The target is acyl-coenzyme A thioesterase THEM4 from Percomorphaceae.

Target sequence: MSMGGAIATMIDTVTGTHATFLSGPVMTANLNINYRRPIPLGSTVLLESSLEKKEGRKTFITCRVTSTDGSKLHTETSALFLSITASHLLGG

Starting nanobody, numbered sequentially along the chain: QVQLQESGGGLVQAGESLRLSCAASGGTSSIYRMGWFRQAPGKEREFVASISRRGRPDYAMDFVKGRFTISRDNSKNTLYLQMNSLKPEDTAVYYCAAEVTDYSSGYFGFTRYWGQGTQVTVSS

Folding the sequences together gives this model.
């Protein structure tokens, strides 16, 4: 059994928080997750996100999910976030 | 509660170097990511560089990457920004930020803390 739904939520949180750190409040515009290898229940995995580039209001983040020693690649993600205007900050 | 204190700012001439430091205290074992931001008068605060707990850096632009180097010393809970070849355009208040893991709401998340800033002024 895979953790596909749960891992997708973790990926969105990790990449979104990374984007918020870099660019302030953002919204997810695209989250493209490529599942390479099933994650067994009870497994521990490592999520590592990186800034790919920033272009205007766009922040592109990649994320890899691997086994803890890095030897097994479970997912690769490309994520796009859009910066929110100052008026949207008050809305949450 | 994480507290951040920047130091190392000052007045320098164009072409010179400065090294900024940010000492972290309180709950520092939970710090996931630290970074530097800057705010020039009349402008919005902008991202400069960040570094993960594992030491992976992000830089805002290639020209920042070529002149600025971020590093951290986990044993001292201190973040550094080495700024070389400074230009008047680098004049700003530089802020340290730290992102810590936060489970206090019952969910996995992150909380960000900010320092009070250190002024860097580069004269021509």
């Amino acid at each position: 059994m895979s953790m596909g739904g749960a891992i997708a939520t973790m990926i969105d949180t990790v990449t979104g928080t990374h984007a918020t750190f870099l660019s302030g409040p953002v919204m997810t515009a695209n989250l493209n997750i490529n599942y390479r290898r099933p994650i067994p229940l009870g497994s521990t995995v490592l999520l590592e996100s990186s800034l790919e580039k920033k272009e205007g209001r766009k922040t592109f983040i990649t994320c890899r999910v691997t086994s803890t020693d890095g030897s097994k690649l479970h997912t690769e993600t490309s994520a796009l976030f859009l910066s929110i205007t100052a008026s949207h900050l008050l809305g949450g | 509660q994480v507290q951040l204190q920047e130091s190392g700012g000052g007045l320098v001439q164009a072409g010179e170097s400065l090294r900024l430091s940010c000492a972290a205290s309180g709950g520092t074992s939970s710090i996931y990511r630290m970074g530097w931001f800057r705010q020039a008068p009349g402008k919005e605060r902008e991202f400069v560089a960040s570094i993960s707990r594992r030491g992976r850096p992000d830089y805002a632009m290639d020209f920042v990457k070529g002149r600025f180097t971020i590093s951290r010393d986990n044993s001292k809970n201190t973040l550094y920004l080495q700024m070389n070849s400074l230009k008047p355009e680098d004049t700003a208040v530089y802020y340290c930020a730290a992102e810590v893991t936060d489970y206090s709401s019952g969910y996995f998340g992150f909380t960000r803390y900010w320092g009070q800033g250190t002024q860097v002024t580069v004269s021509s």

All structures and binding effects here are computed rather than measured, and could be mistaken.

The first candidate is Met34Trp/Arg112Gly. In the binder's CDR1, Met34 grazes target Phe21, while Arg112 in CDR3 lies against that ring and hydrogen-bonds to the backbone of target Thr20 and Phe21. In terms of predicted binding, the pair is neither a gain nor a loss relative to the parent sequence, which stays. Trp34 remains marginal and Gly112 loses contact, so the arginine's bonds seem dispensable.

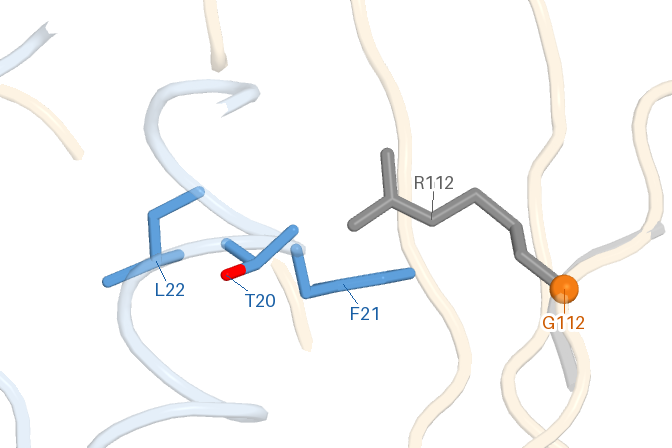
Arg112Gly beside target Thr20, Phe21 and Leu22, with the old side chain gray, the new one orange and target residues blue. Here and below, any dashes link polar atoms that lie close in one sampled model; only those that persist from model to model count as bonds in the text.

Next comes Gly35Tyr/Asp58Gln. Binder Gly35 in CDR1 just brushes target Phe21. Asp58 in CDR2 hydrogen-bonds to target His18 and the backbone of Leu51, and also rests against Leu51. This variant is predicted to be a far weaker binder than the parent sequence. It has no reliable modelled placement, so either added bulk or the lost carboxylate could be responsible.

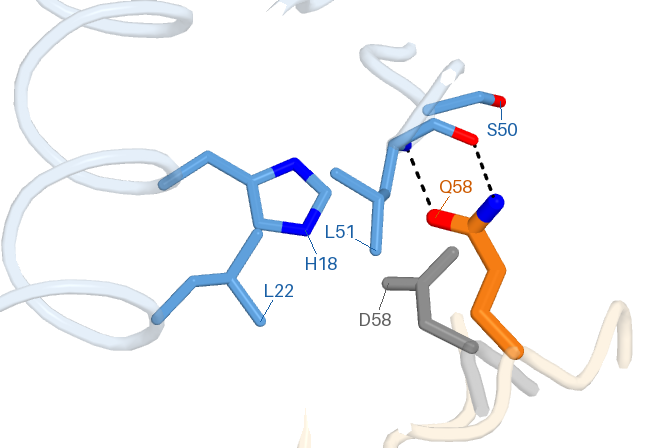
Asp58Gln near target His18, Leu22, Ser50 and Leu51.

Gly35Leu/Arg112Val changes two binder residues bordering target Phe21. The swaps severely compromise predicted affinity, and the binding geometry becomes uncertain. Since removing Arg112 was tolerated earlier, suspicion falls on Leu35, though branched Val112 may contribute.

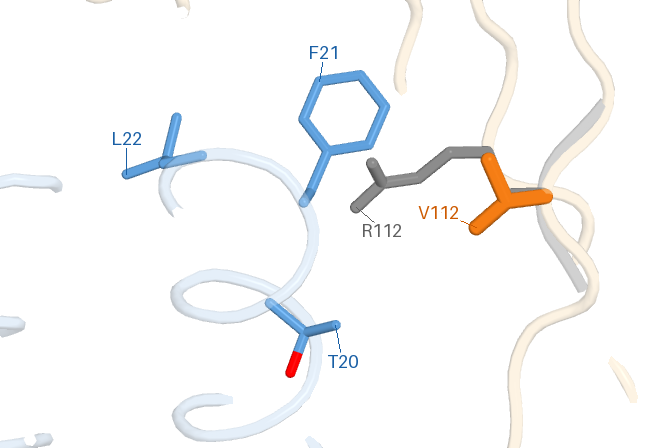
Arg112Val laid onto the parent's pose, near target Thr20, Phe21 and Leu22.

Gly35Arg/Asp58Arg puts long, positive side chains at the glycine near target Phe21 and the aspartate bonded to target His18 and Leu51. In predicted binding, this is a large step backward, with no dependable pose. Arginine cannot replace aspartate as a hydrogen-bond acceptor, and it may also crowd position 35.

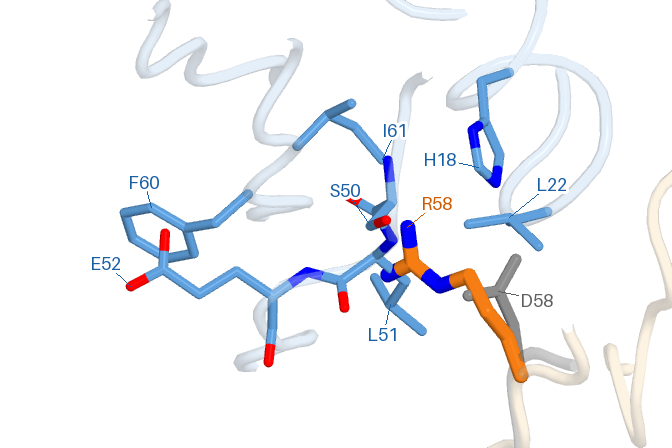
Asp58Arg laid onto the parent's pose, near target His18, Leu22, Ser50 and Leu51.

Gly35Asn/Phe108Met alters the same glycine and a CDR3 ring that leans on target Thr13. The variant is expected to bind more weakly than the parent sequence. Its placement is again unclear, and the swaps' effects cannot be separated.

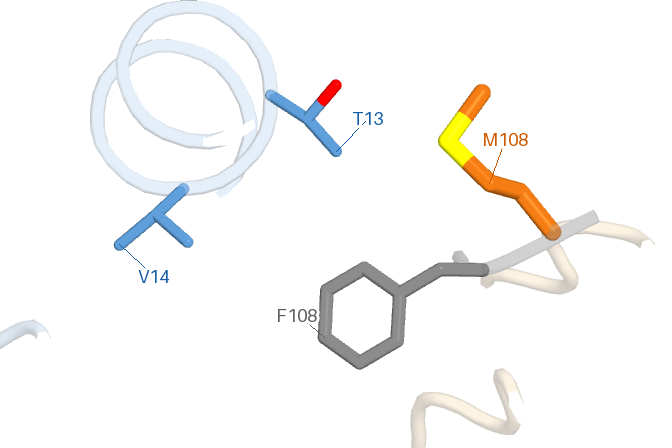
Phe108Met laid onto the parent's pose, near target Thr13 and Val14.

Arg33His changes a CDR1 residue that hydrogen-bonds to target His18 and lies against both His18 and Phe21. The swap boosts predicted affinity and is carried forward. His33 keeps the packing without the hydrogen bond. Binder Tyr32 gains hydrogen bonds to target Ser49 and binder Phe110 reaches target Thr13, although Asp58 loses its bond to the target backbone. A compact ring may let the neighboring loops settle closer.

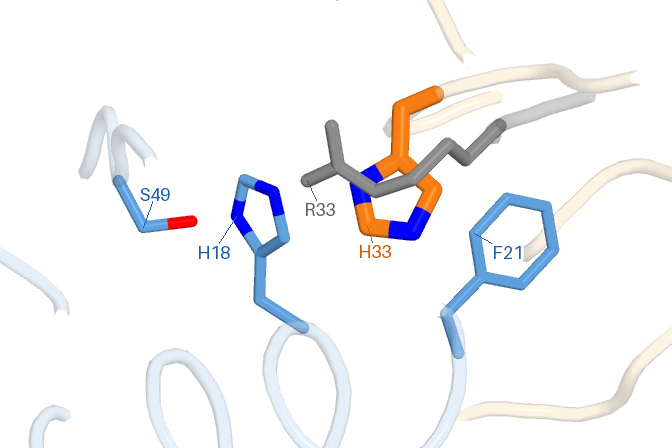
Arg33His beside target His18, Phe21 and Ser49.

In Arg56Val/Thr111Pro, the CDR2 arginine being replaced touches and hydrogen-bonds to target Ser50, while the CDR3 threonine has no lasting contact. In predicted binding, the pair improves on the parent sequence and replaces it. Val56 meets target Glu48, and Pro111 stays off the target. The binder shifts: Tyr32 leaves target Val14 and Ser49, framework Phe37 gains target Leu22, and framework Phe47 gains target Leu51 and Lys54. This hydrophobic packing may explain the gain, but neither swap can be credited alone.

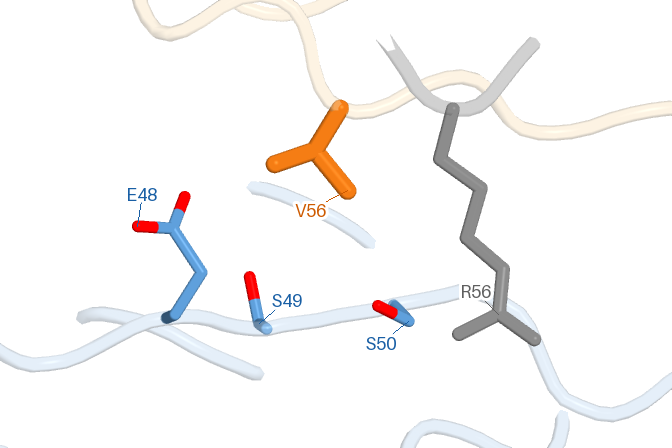
Arg56Val near target Glu48, Ser49 and Ser50.

Gly35His/Gly106Met enlarges the binder glycine near target Phe21 and a CDR3 glycine with no persistent contact. The variant is predicted to bind far more weakly, and cannot be placed reliably. Every candidate replacing Gly35 has lost ground, suggesting there is no room for a side chain, although each also carries another swap.

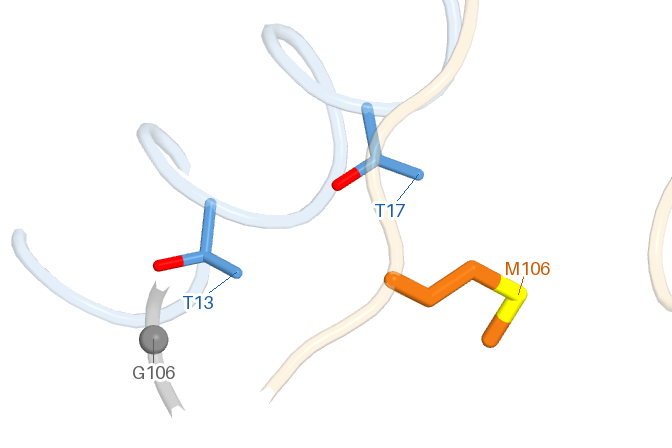
Gly106Met laid onto the parent's pose, near target Thr13 and Thr17.

Gly106Arg/Phe110Tyr changes that free CDR3 glycine and a ring resting on target Thr17. The swaps compromise predicted affinity. Arg106 forms a salt bridge with target Asp12 and a hydrogen bond to target Thr28, but Tyr110 loses contact, binder Thr101 leaves target Thr17, and binder Phe108 leaves target Thr13. Polar bonds, which must compete with water, apparently fail to repay the lost packing.

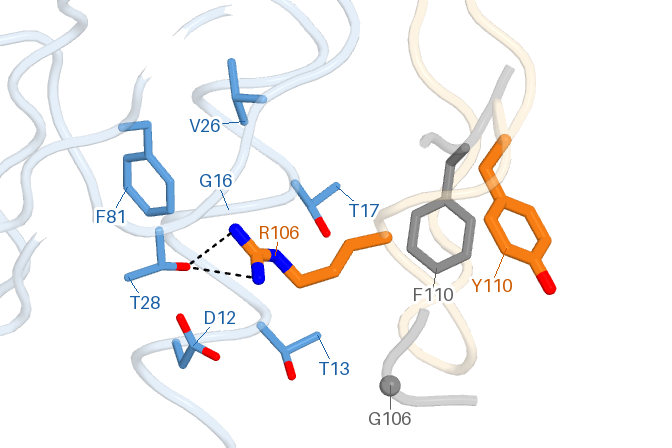
Gly106Arg/Phe110Tyr near target Asp12, Thr13, Thr17 and Thr28, with the old binder laid onto the new pose.

Thr101Pro replaces a CDR3 residue lying against target Thr17. In predicted binding, it is a step backward. Pro101 makes no stable contact, and binder Phe37 and Phe108 lose target Phe21 and Thr13, respectively. Proline restricts the backbone, which in this sequence may hold the loop in a less suitable shape.

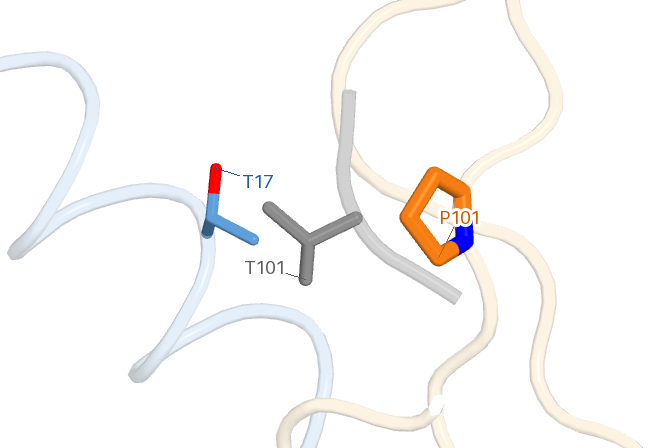
Thr101Pro beside target Thr17.

Thr101Pro/Arg112Pro repeats that swap beside target Thr17 and also replaces the arginine that contacts target Phe21 and bonds to its backbone. This variant is predicted to be a stronger binder and becomes the parent sequence. Pro101 skims Thr17, and Pro112 keeps the packing on Phe21. Binder Tyr103 gains target Thr17, while binder Phe108 gains target Val26 and Phe81. Adding Pro112 thus turns a loss into a gain, perhaps because the prolines together shape CDR3 to present its aromatic rings. Whether Pro112 would help without Pro101 is untested.

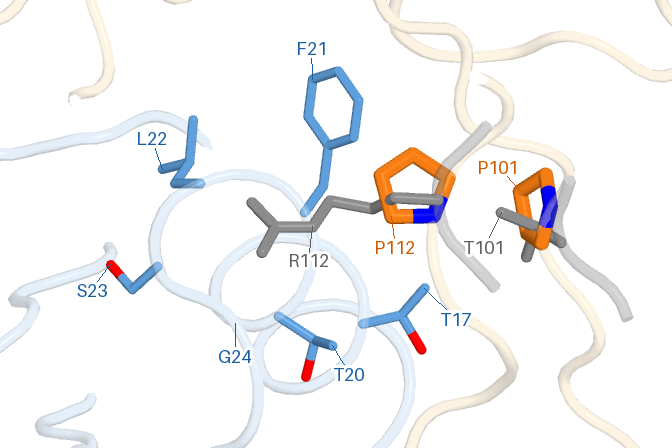
Thr101Pro/Arg112Pro near target Thr17, Thr20, Phe21 and Leu22.

Tyr103Phe/Phe108Ser changes both those rings. Tyr103 covers target Thr13, Val14 and Thr17, and Phe108 sits against target Asp12, Gly16, Val26 and Phe81. The swaps sharply reduce predicted affinity. Phe103 retains Thr13 and Val14, but Ser108 loses contact, despite binder Tyr107 reaching target Asp12 and binder Glu99 and Pro101 reaching target Thr17. Losing the large hydrophobic side chain at 108 is the likelier cause, though it is not isolated.

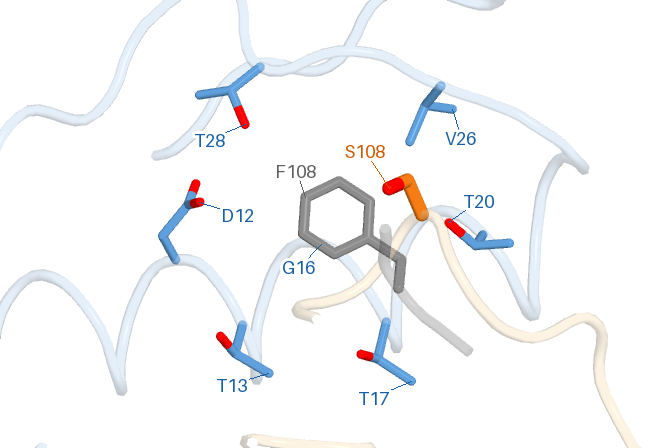
Phe108Ser near target Asp12, Gly16, Thr20 and Val26.

His33Gln replaces a binder histidine that by now hydrogen-bonds to target His18 as well as nestling against His18 and Phe21. In predicted binding, this falls behind the parent sequence. Gln33 keeps the same contacts, while binder Phe47 loses target Leu51. The local contacts do not explain the decline.

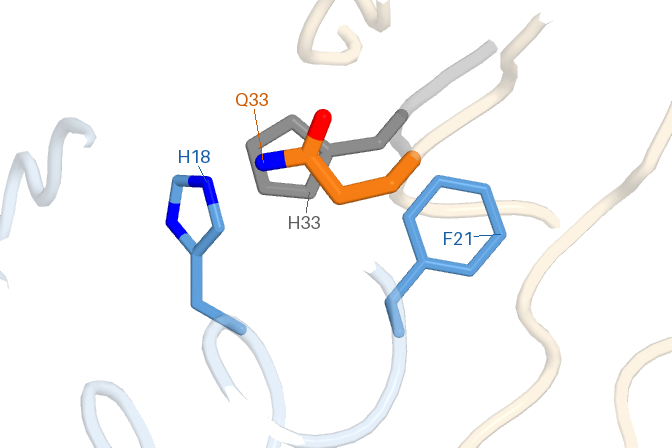
His33Gln beside target His18 and Phe21.

Ser50Leu/Tyr107Asn changes the binder's own Ser50, a CDR2 residue at the fringe of target Phe21 and Leu22, and a CDR3 tyrosine without sustained contact. The variant is expected to bind far more weakly. Leu50 presses on target His18, Phe21 and Leu22, and Asn107 grazes target Thr20. The binder shifts, bringing Glu99 and Phe108 to Thr20 but breaking the His33 hydrogen bond and the contacts of Phe37 with target Leu22 and Phe47 with target Leu51. Leucine may act as a wedge, although Asn107 could share the blame.

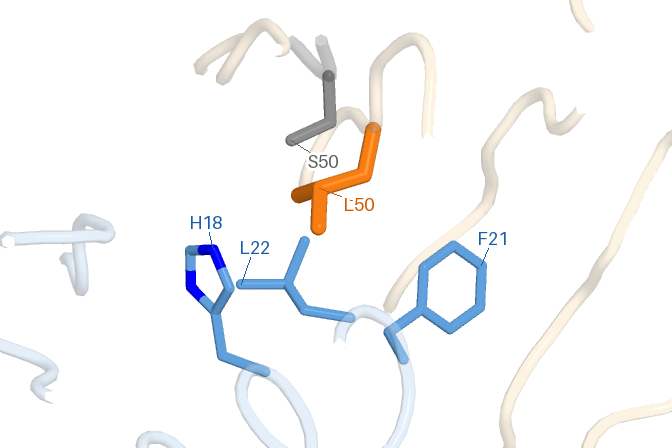
Binder Ser50Leu beside target His18, Phe21 and Leu22.

Tyr103Ser removes the binder ring spanning target Thr13, Val14 and Thr17. The swap compromises predicted affinity. Ser103 holds none of these contacts, probably because it is too short to reach the methyl groups along this helix face.

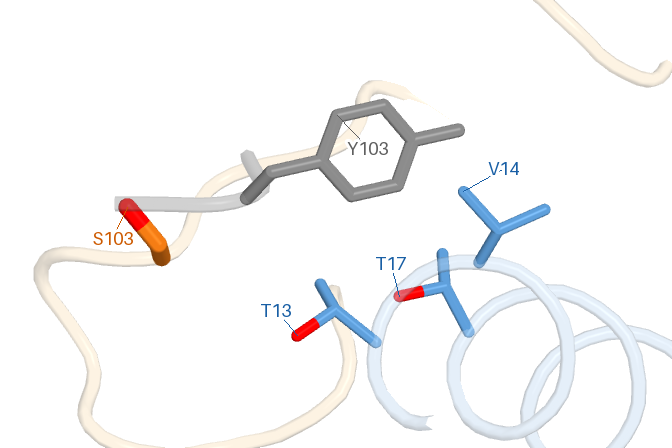
Tyr103Ser near target Thr13, Val14 and Thr17.

His33Arg/Tyr107Gly restores arginine in place of the histidine touching target His18 and Phe21, and strips the unengaged CDR3 tyrosine. Predicted binding is about the same, so the parent sequence stays. Arg33 reproduces the histidine's contacts, and Gly107 lightly touches target Thr13 and Thr17. Histidine's earlier advantage may depend on context, or the two swaps may offset each other.

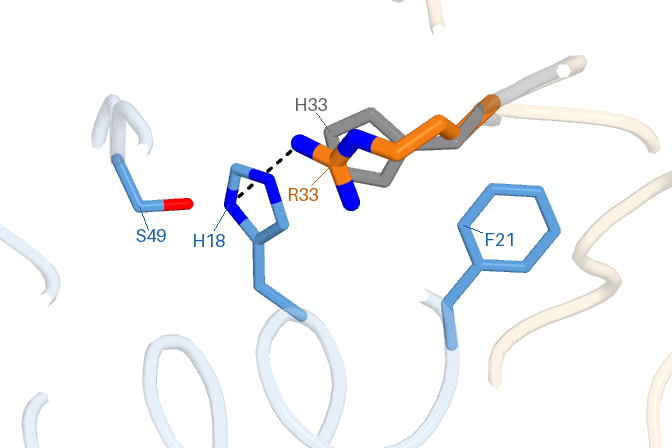
His33Arg near target His18, Phe21 and Ser49.

The best design overall carries Arg33His/Arg56Val/Thr101Pro/Thr111Pro/Arg112Pro. It is predicted to bind far better than the starting nanobody, with a confidently modelled interface.

Its sequence is: QVQLQESGGGLVQAGESLRLSCAASGGTSSIYHMGWFRQAPGKEREFVASISRRGVPDYAMDFVKGRFTISRDNSKNTLYLQMNSLKPEDTAVYYCAAEVPDYSSGYFGFPPYWGQGTQVTVSS

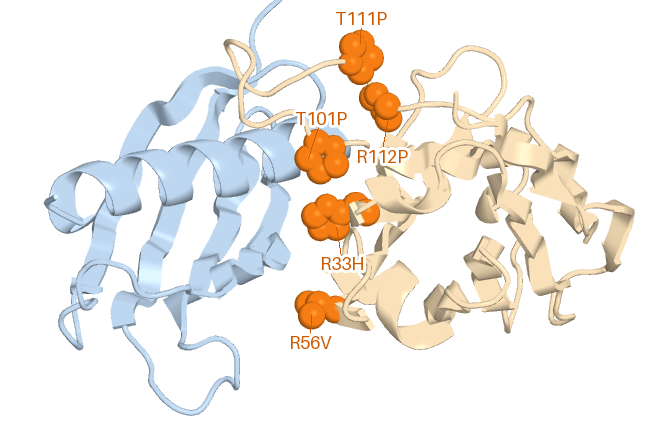
The final complex, with the target pale blue, the binder pale orange and side chains that differ from the start as orange spheres.

The predictions favor a binder that wraps the target's helical face in close packing. Target Phe21 is the center, surrounded by binder His33, Phe37, Ala97, Glu99 and Pro112, while framework Phe37 and Phe47 cover target Leu22 and Leu51. CDR3 does best with large aromatics at 103, over target Thr13, Val14 and Thr17, and at 108, against target Val26 and Phe81. The favored loop has prolines at 101, 111 and 112, with Pro101 accepted only alongside Pro112.

Polar contacts complete the interface. Binder Asp58 bonds to target His18 and the Leu51 backbone, and binder Arg54 pairs with target Glu48, though Arg54 is never varied. Position 33 favors histidine, or in some contexts arginine, over glutamine, and valine suits position 56 in company with Pro111. On the evidence of paired swaps, the predictions also favor keeping Gly35, Asp58 and a small residue at binder position 50. They argue against shrinking the aromatics at 103 and 108, or trading established packing for a new salt bridge.